Design review of a minibinder against the toxin RelE

An arginine on one strand of the target meets both acidic and aromatic side chains of the starting binder, at a site where basic residues lie beside a small patch of isoleucines. The target is the addiction module toxin RelE from Bacteroidota, and the binder is a helical miniprotein of 90 residues. All structures here, and the effect of every mutation, are computed rather than measured.

Target sequence: MNYNVIATHRFEKEIKRLVKKYPSLKTEFSLLIHQLKQSPKKGINIGNNCYKIRLAIASKGKGKSGGARVISYLYNSNETVYLLTVYDKNEKSGLKPNELKEMIENLVLD

Starting binder sequence: GVDALIAALKKLKDKAKDKDLDKLLDILIDFLEHDGKDDPEERRQVLEYGLKETRQGIKDANDPEKGKDMSKEDKEILKELEKAIKKMLQ

That arginine is R54. From the binder's second helix, D26 forms a salt bridge with it, while D30 rests against it and pairs with target R69. On the same helix, F31 lies across target I44, K52, R54 and R69, H34 meets target G66 and K89, and D35 pairs with target K52, R69 and K89. From the third helix, E42 pairs with target K52, Q45 lies against target I46, and Y49 against target I44. Each mutant is made from the parent sequence, meaning the best binder so far, and compared with it.

1. Predicted effect on affinity, F31H: detrimental. In the parent sequence, this second-helix phenylalanine covers target I44 and the side chains of K52, R54 and R69. The mutant cannot be placed reliably on the target, so its contacts are unknown. Histidine is smaller and more polar, and probably makes a poorer partner for an isoleucine and the long stems of basic residues. F31 stays.

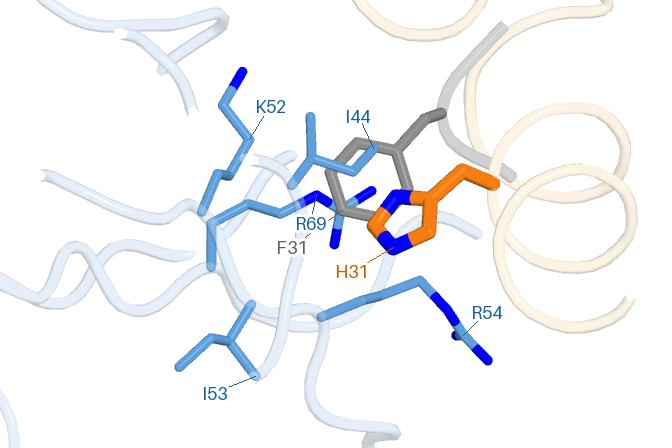
F31H is shown beside target I44, K52, I53, R54 and R69, with the old side chain in gray, the new one in orange and the target's residues in blue. Dashes in these pictures mark polar contacts in a single prediction; the description keeps to bonds found in a majority of the models.

2. Here V46I is examined. Predicted binding to the target is enhanced by it. Binder position 46, on the third helix, only grazes target I44 with either side chain, but binder I27 now settles against target G43 and I44. The extra methylene may adjust how the two helices sit on the site, an indirect effect that the contacts suggest without proving. V46I is carried forward.

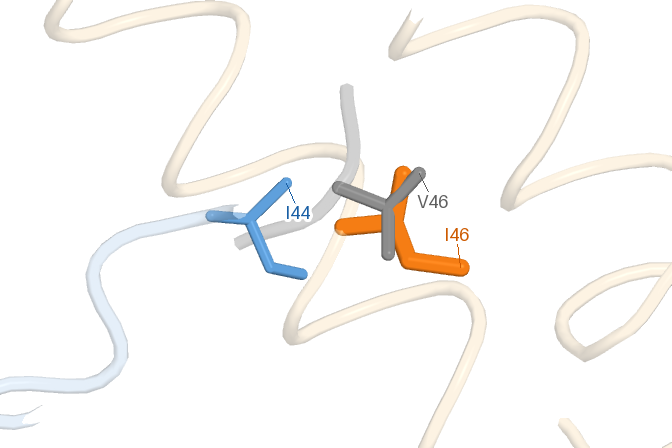
V46I is shown beside target I44.

3. E42G appears detrimental to predicted binding. The third-helix glutamate forms a salt bridge with target K52, whereas glycine keeps no lasting contact. Losing the charge pair is the simplest explanation, though glycine may also loosen the helix. E42 stays.

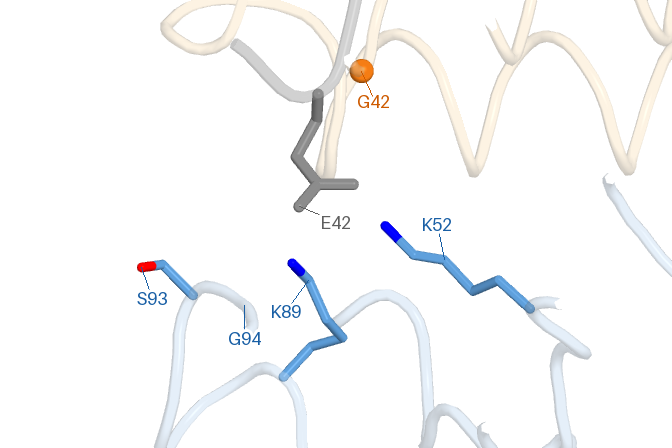
E42G is shown with target K52, K89, S93 and G94.

4. E42R in the binder is expected to lower affinity for the target sharply. The acid that pairs with target K52 becomes a long cation, and no dependable binding arrangement emerges. Repulsion from K52 and its basic neighbours plausibly adds to the cost of the lost salt bridge. The mutation is dropped.

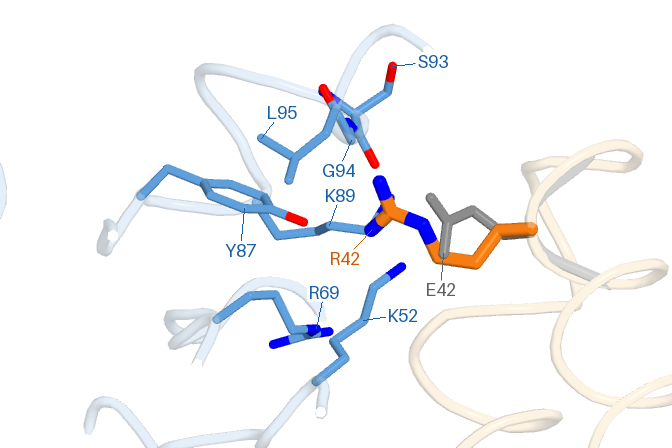
E42R is laid onto the parent's pose, near target K52, R69, Y87 and K89.

5. Modelling of K17Q against the target places it about level with the parent sequence. Position 17 lies in a binder loop, and neither lysine nor glutamine holds a contact with the target. Removing a positive charge here seems to matter little, and K17 is retained.

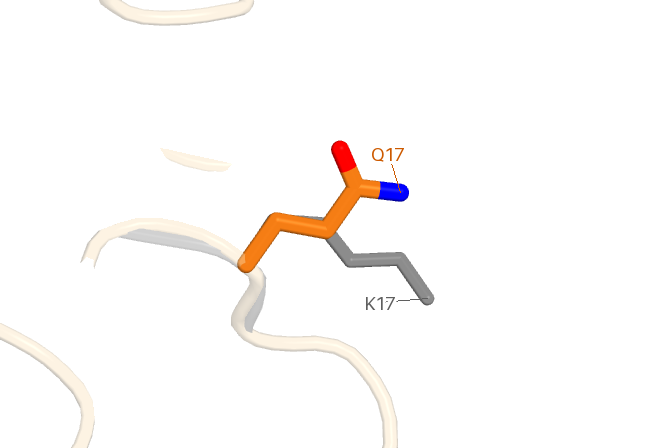
K17Q is shown with no target residue close enough to draw.

6. With D30L in place, the binder is predicted to underperform the parent sequence by a wide margin. In the parent, this second-helix aspartate forms a salt bridge with target R54, while the mutant's position on the target is uncertain. Leucine could lie along an arginine's stem but cannot balance its charge, which suggests that the carboxylate is what counts. D30 stays.

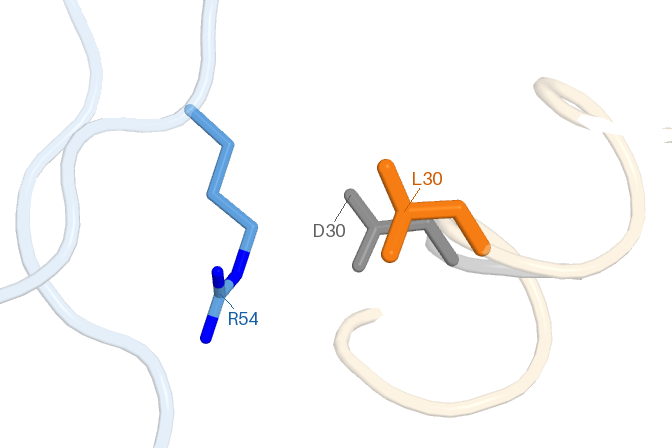
D30L is shown beside target R54.

7. Predicted effect on affinity, I46N: strongly detrimental. Binder I46 only brushes target I44, yet the asparagine mutant yields no trustworthy complex. So light a contact does not explain so large a loss. Since valine serves and isoleucine serves better, the position probably needs hydrophobic bulk to support the binding face. The binder keeps I46.

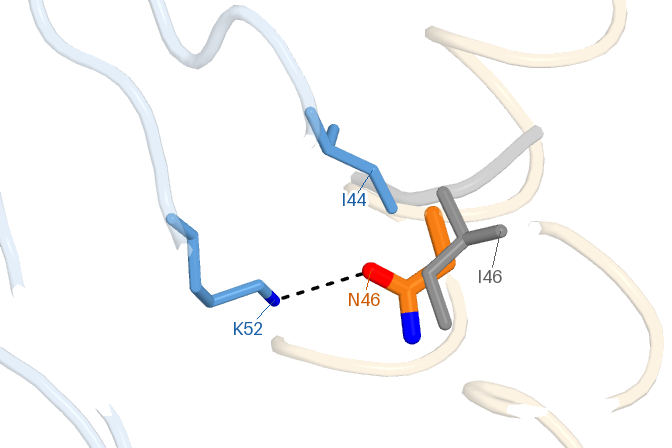
I46N is shown with target I44 and K52.

8. Here E42Y is examined. Modelled binding to the target is greatly diminished by it. Tyrosine cannot reproduce the glutamate's salt bridge with target K52, and the mutant has no well-defined placement. An aromatic ring can interact favorably with lysine, but here it seems no substitute for a negative charge. The parent sequence is unchanged.

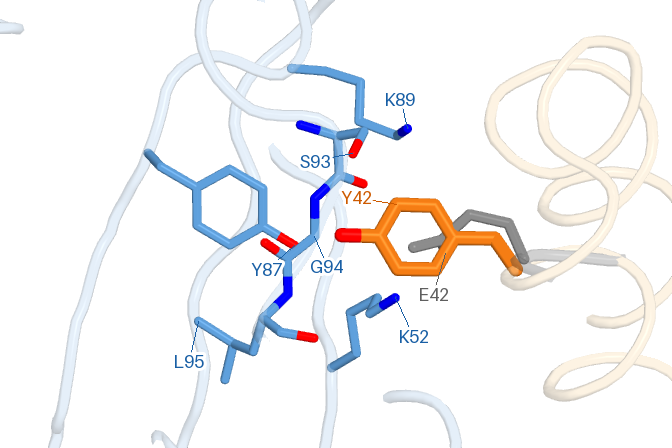
E42Y is laid onto the parent's pose, near target K52, Y87 and K89.

9. D20E appears inconsequential for predicted binding. This second-helix position makes no persistent contact with the target as either aspartate or glutamate. The charge is conserved and the extra length finds no partner, which fits the neutral result. D20 is retained.

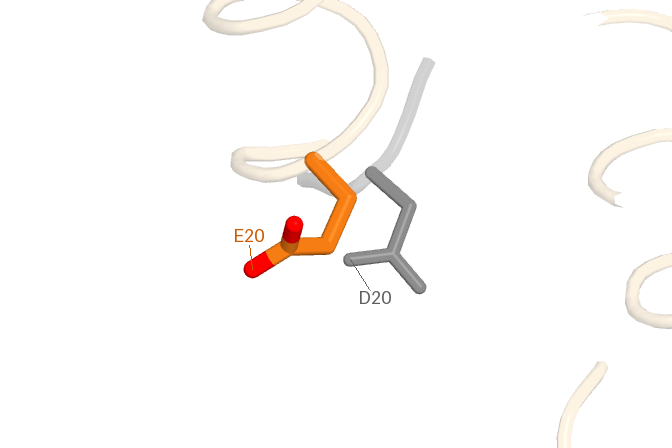
D20E is shown with no target residue within drawing range.

10. Y49Q in the binder is expected to lower affinity for the target substantially. The third-helix tyrosine lies against target I44 and N45, and glutamine keeps only the N45 contact. Binder Q45 also loses its packing against target I46 and its hydrogen bond to target K52. A flat ring over I44 may help seat this stretch of helix in a way that a flexible amide cannot. Y49 stays.

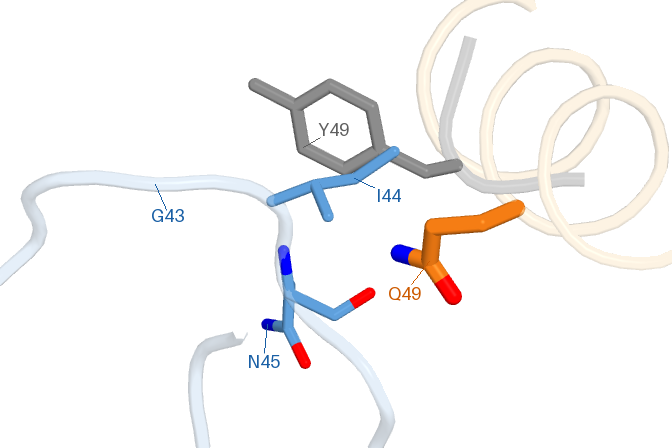
Y49Q is shown with target G43, I44 and N45.

11. Modelling of E42W against the target places it far below the parent sequence. The acidic partner of target K52 is again removed, and the complex cannot be predicted with confidence. Glycine, arginine, tyrosine and tryptophan all fall short, pointing to a need for the acid. The large side chains cost more than glycine, so crowding may contribute too. E42 stays.

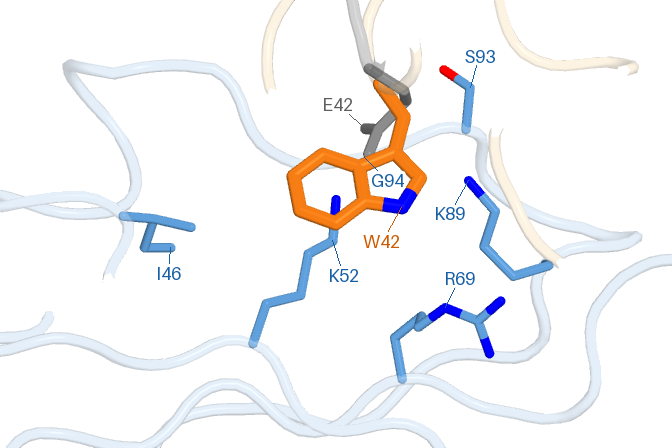
E42W is shown with target I46, K52, R69 and K89.

12. With D30K in place, the binder is predicted to bind far more weakly than the parent sequence. Lysine puts a positive charge where aspartate pairs with target R54, and no reliable docking results. Together with the leucine mutant, this argues that position 30 needs a negative charge facing the arginine. The mutation is dropped.

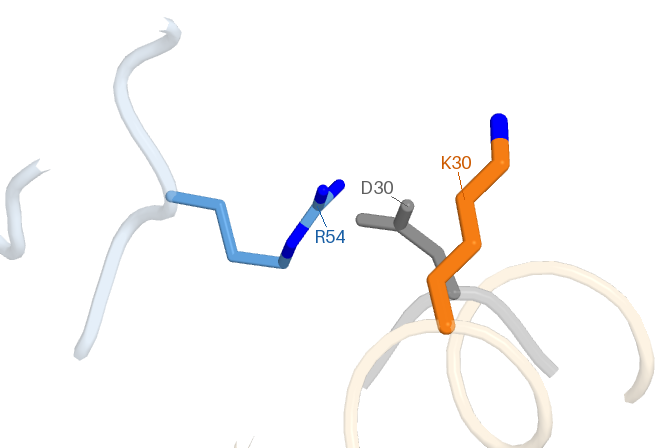
D30K is shown beside target R54.

13. Predicted effect on affinity, I27E: beneficial. The second-helix isoleucine lies against target G43 and I44, whereas the glutamate only skims target R54, and the binder shifts on the site. Binder D30 gains packing against R54 and a salt bridge with target R69, which binder F31 now also touches. In exchange, binder H34 leaves R54, binder Q45 loses its hydrogen bond to target K52, and binder Y49 leaves target N45. The benefit may come from this reseating and from added negative charge near the arginines, more than from any direct contact of the glutamate. I27E joins V46I in the parent sequence.

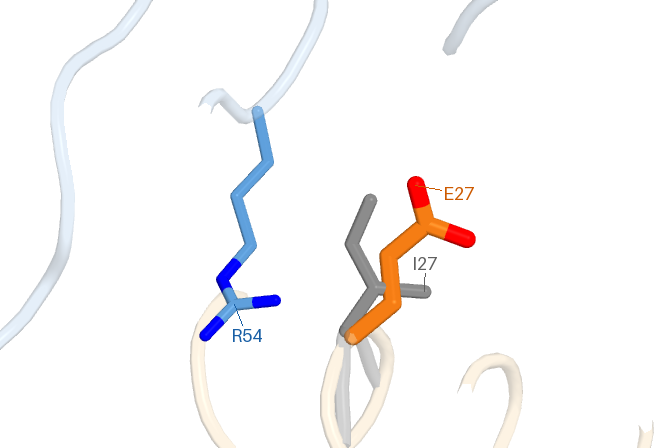
I27E is shown beside target R54, with the old binder laid onto the new pose.

14. Here Y49H is examined. Predicted binding to the target is essentially unaffected by it. Histidine preserves the tyrosine's contacts with target G43 and I44 and adds a hydrogen bond to the G43 backbone, with no evident net gain. Set against the glutamine mutant, made from an earlier parent, this suggests that an aromatic ring is the useful feature. Y49 is retained.

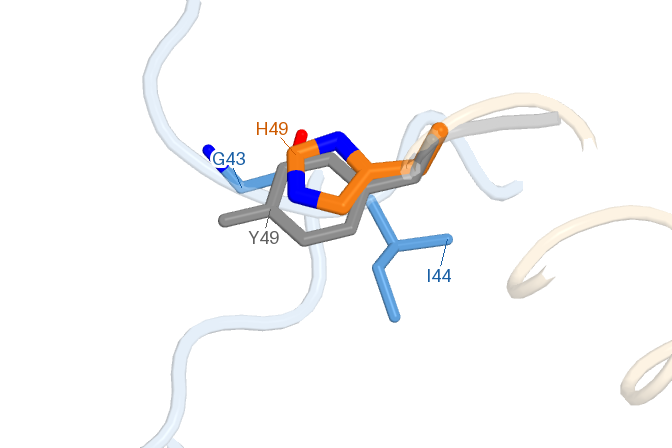
Y49H is shown with target G43 and I44.

15. K13F appears beneficial to predicted binding. The lysine, on the binder's first helix, has no stable contact with the target. Phenylalanine lies against K62 and G63 in a target loop, and a backbone hydrogen bond forms with K62, although binder H34 gives up its packing against target S65 and G66. The ring probably helps by extending the interface, and removing a positive charge near K62 may help as well. K13F is carried forward.

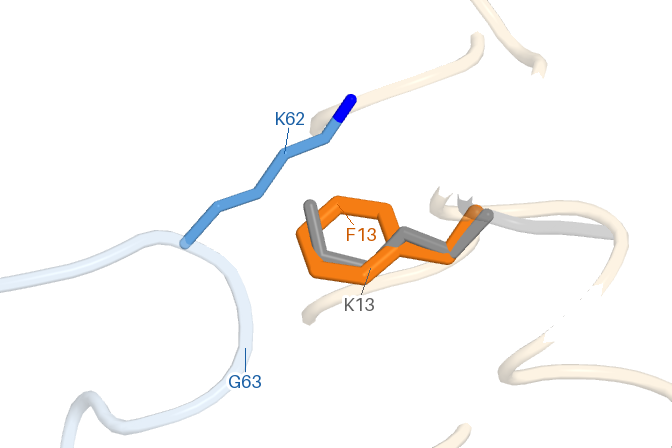
K13F is shown with target K62 and G63.

16. D22E in the binder is expected to leave affinity for the target about intact. The second-helix aspartate forms a salt bridge with target K62 that the longer glutamate does not maintain. That pairing therefore seems dispensable, perhaps because the negative charge remains nearby and binder F13 already engages the same loop. D22 is retained.

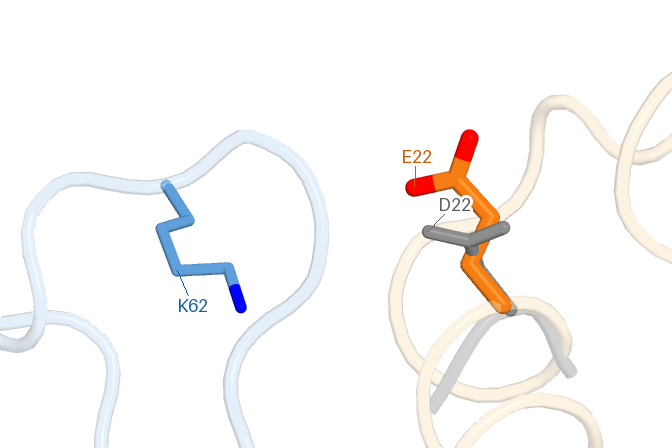
D22E is shown beside target K62.

17. Modelling of D35Q against the target places it far below the parent sequence. This second-helix aspartate forms salt bridges with target K52, R69 and K89 and also rests against K89. With glutamine, the binder finds no convincing position on the target. A longer, neutral amide presumably cannot satisfy this cluster of positive charges. D35 stays.

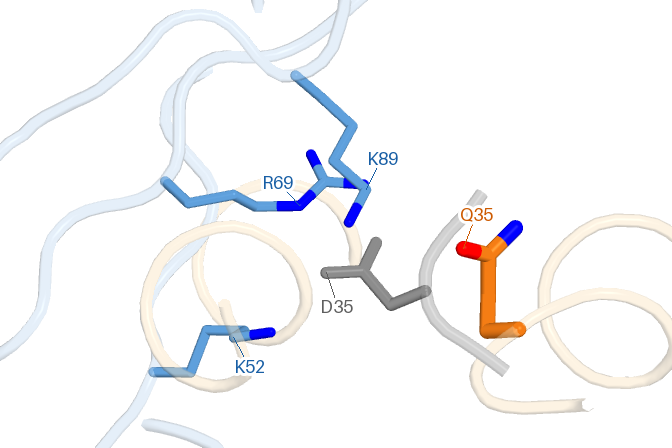
D35Q is laid onto the parent's pose, near target K52, R69 and K89.

18. With Q45A in place, the binder is predicted to roughly match the parent sequence. The third-helix glutamine lies against target I46, while alanine makes only glancing contact with target I44 and N45. Elsewhere, binder D30 gains a hydrogen bond to the backbone of target G67. Either the glutamine contributes little or the new bond offsets its loss. Q45 is retained.

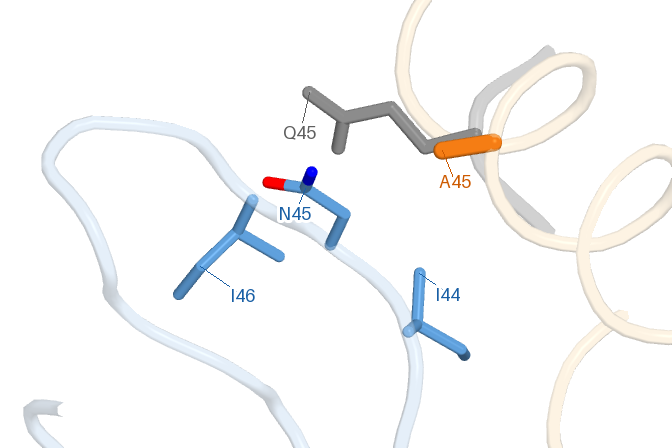
Q45A is shown with target I44, N45 and I46.

The best design overall is K13F+I27E+V46I. It is predicted to bind far better than the starting design, and its interface is modelled with confidence.

Final binder sequence: GVDALIAALKKLFDKAKDKDLDKLLDELIDFLEHDGKDDPEERRQILEYGLKETRQGIKDANDPEKGKDMSKEDKEILKELEKAIKKMLQ

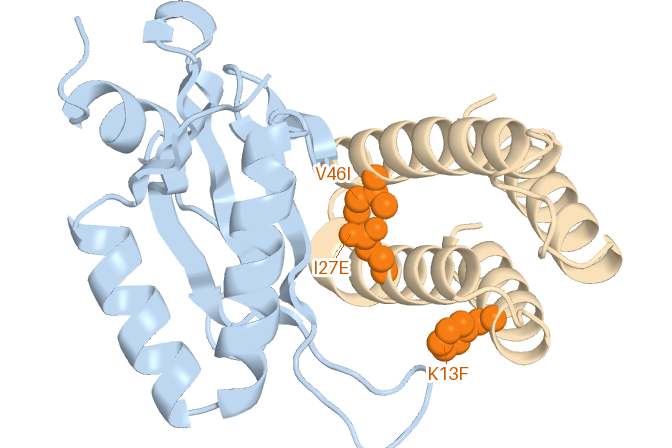
The whole final complex is shown with the target in pale blue, the binder in pale orange and the side chains of K13F+I27E+V46I as orange spheres.

The predictions favor, above all, an acidic binder face set against the target's basic residues. Binder D30 pairs with target R54 and R69, binder D35 with target K52, R69 and K89, and binder E42 with target K52. Every replacement tried at these positions lowers predicted binding, though none of them preserves the charge. Glutamate is also preferred to isoleucine at binder position 27, where it rests against R54 in the final complex. Binder D26 pairs with R54 too, but its importance is untested.

Around those charges, the predictions favor rings and hydrophobic side chains. Target I44 is best served by phenylalanine at binder position 31, isoleucine at 46, and tyrosine or histidine at 49, while phenylalanine at binder position 13 adds contact with the target loop at K62 and G63. Binder positions 17, 20, 22 and 45 each tolerate the one substitution tried. The changes to avoid, on these predictions, are removing the charge at binder positions 30, 35 or 42, placing a cation at 30 or 42 or a bulky ring at 42, putting histidine at 31, and putting a polar amide at 46 or 49.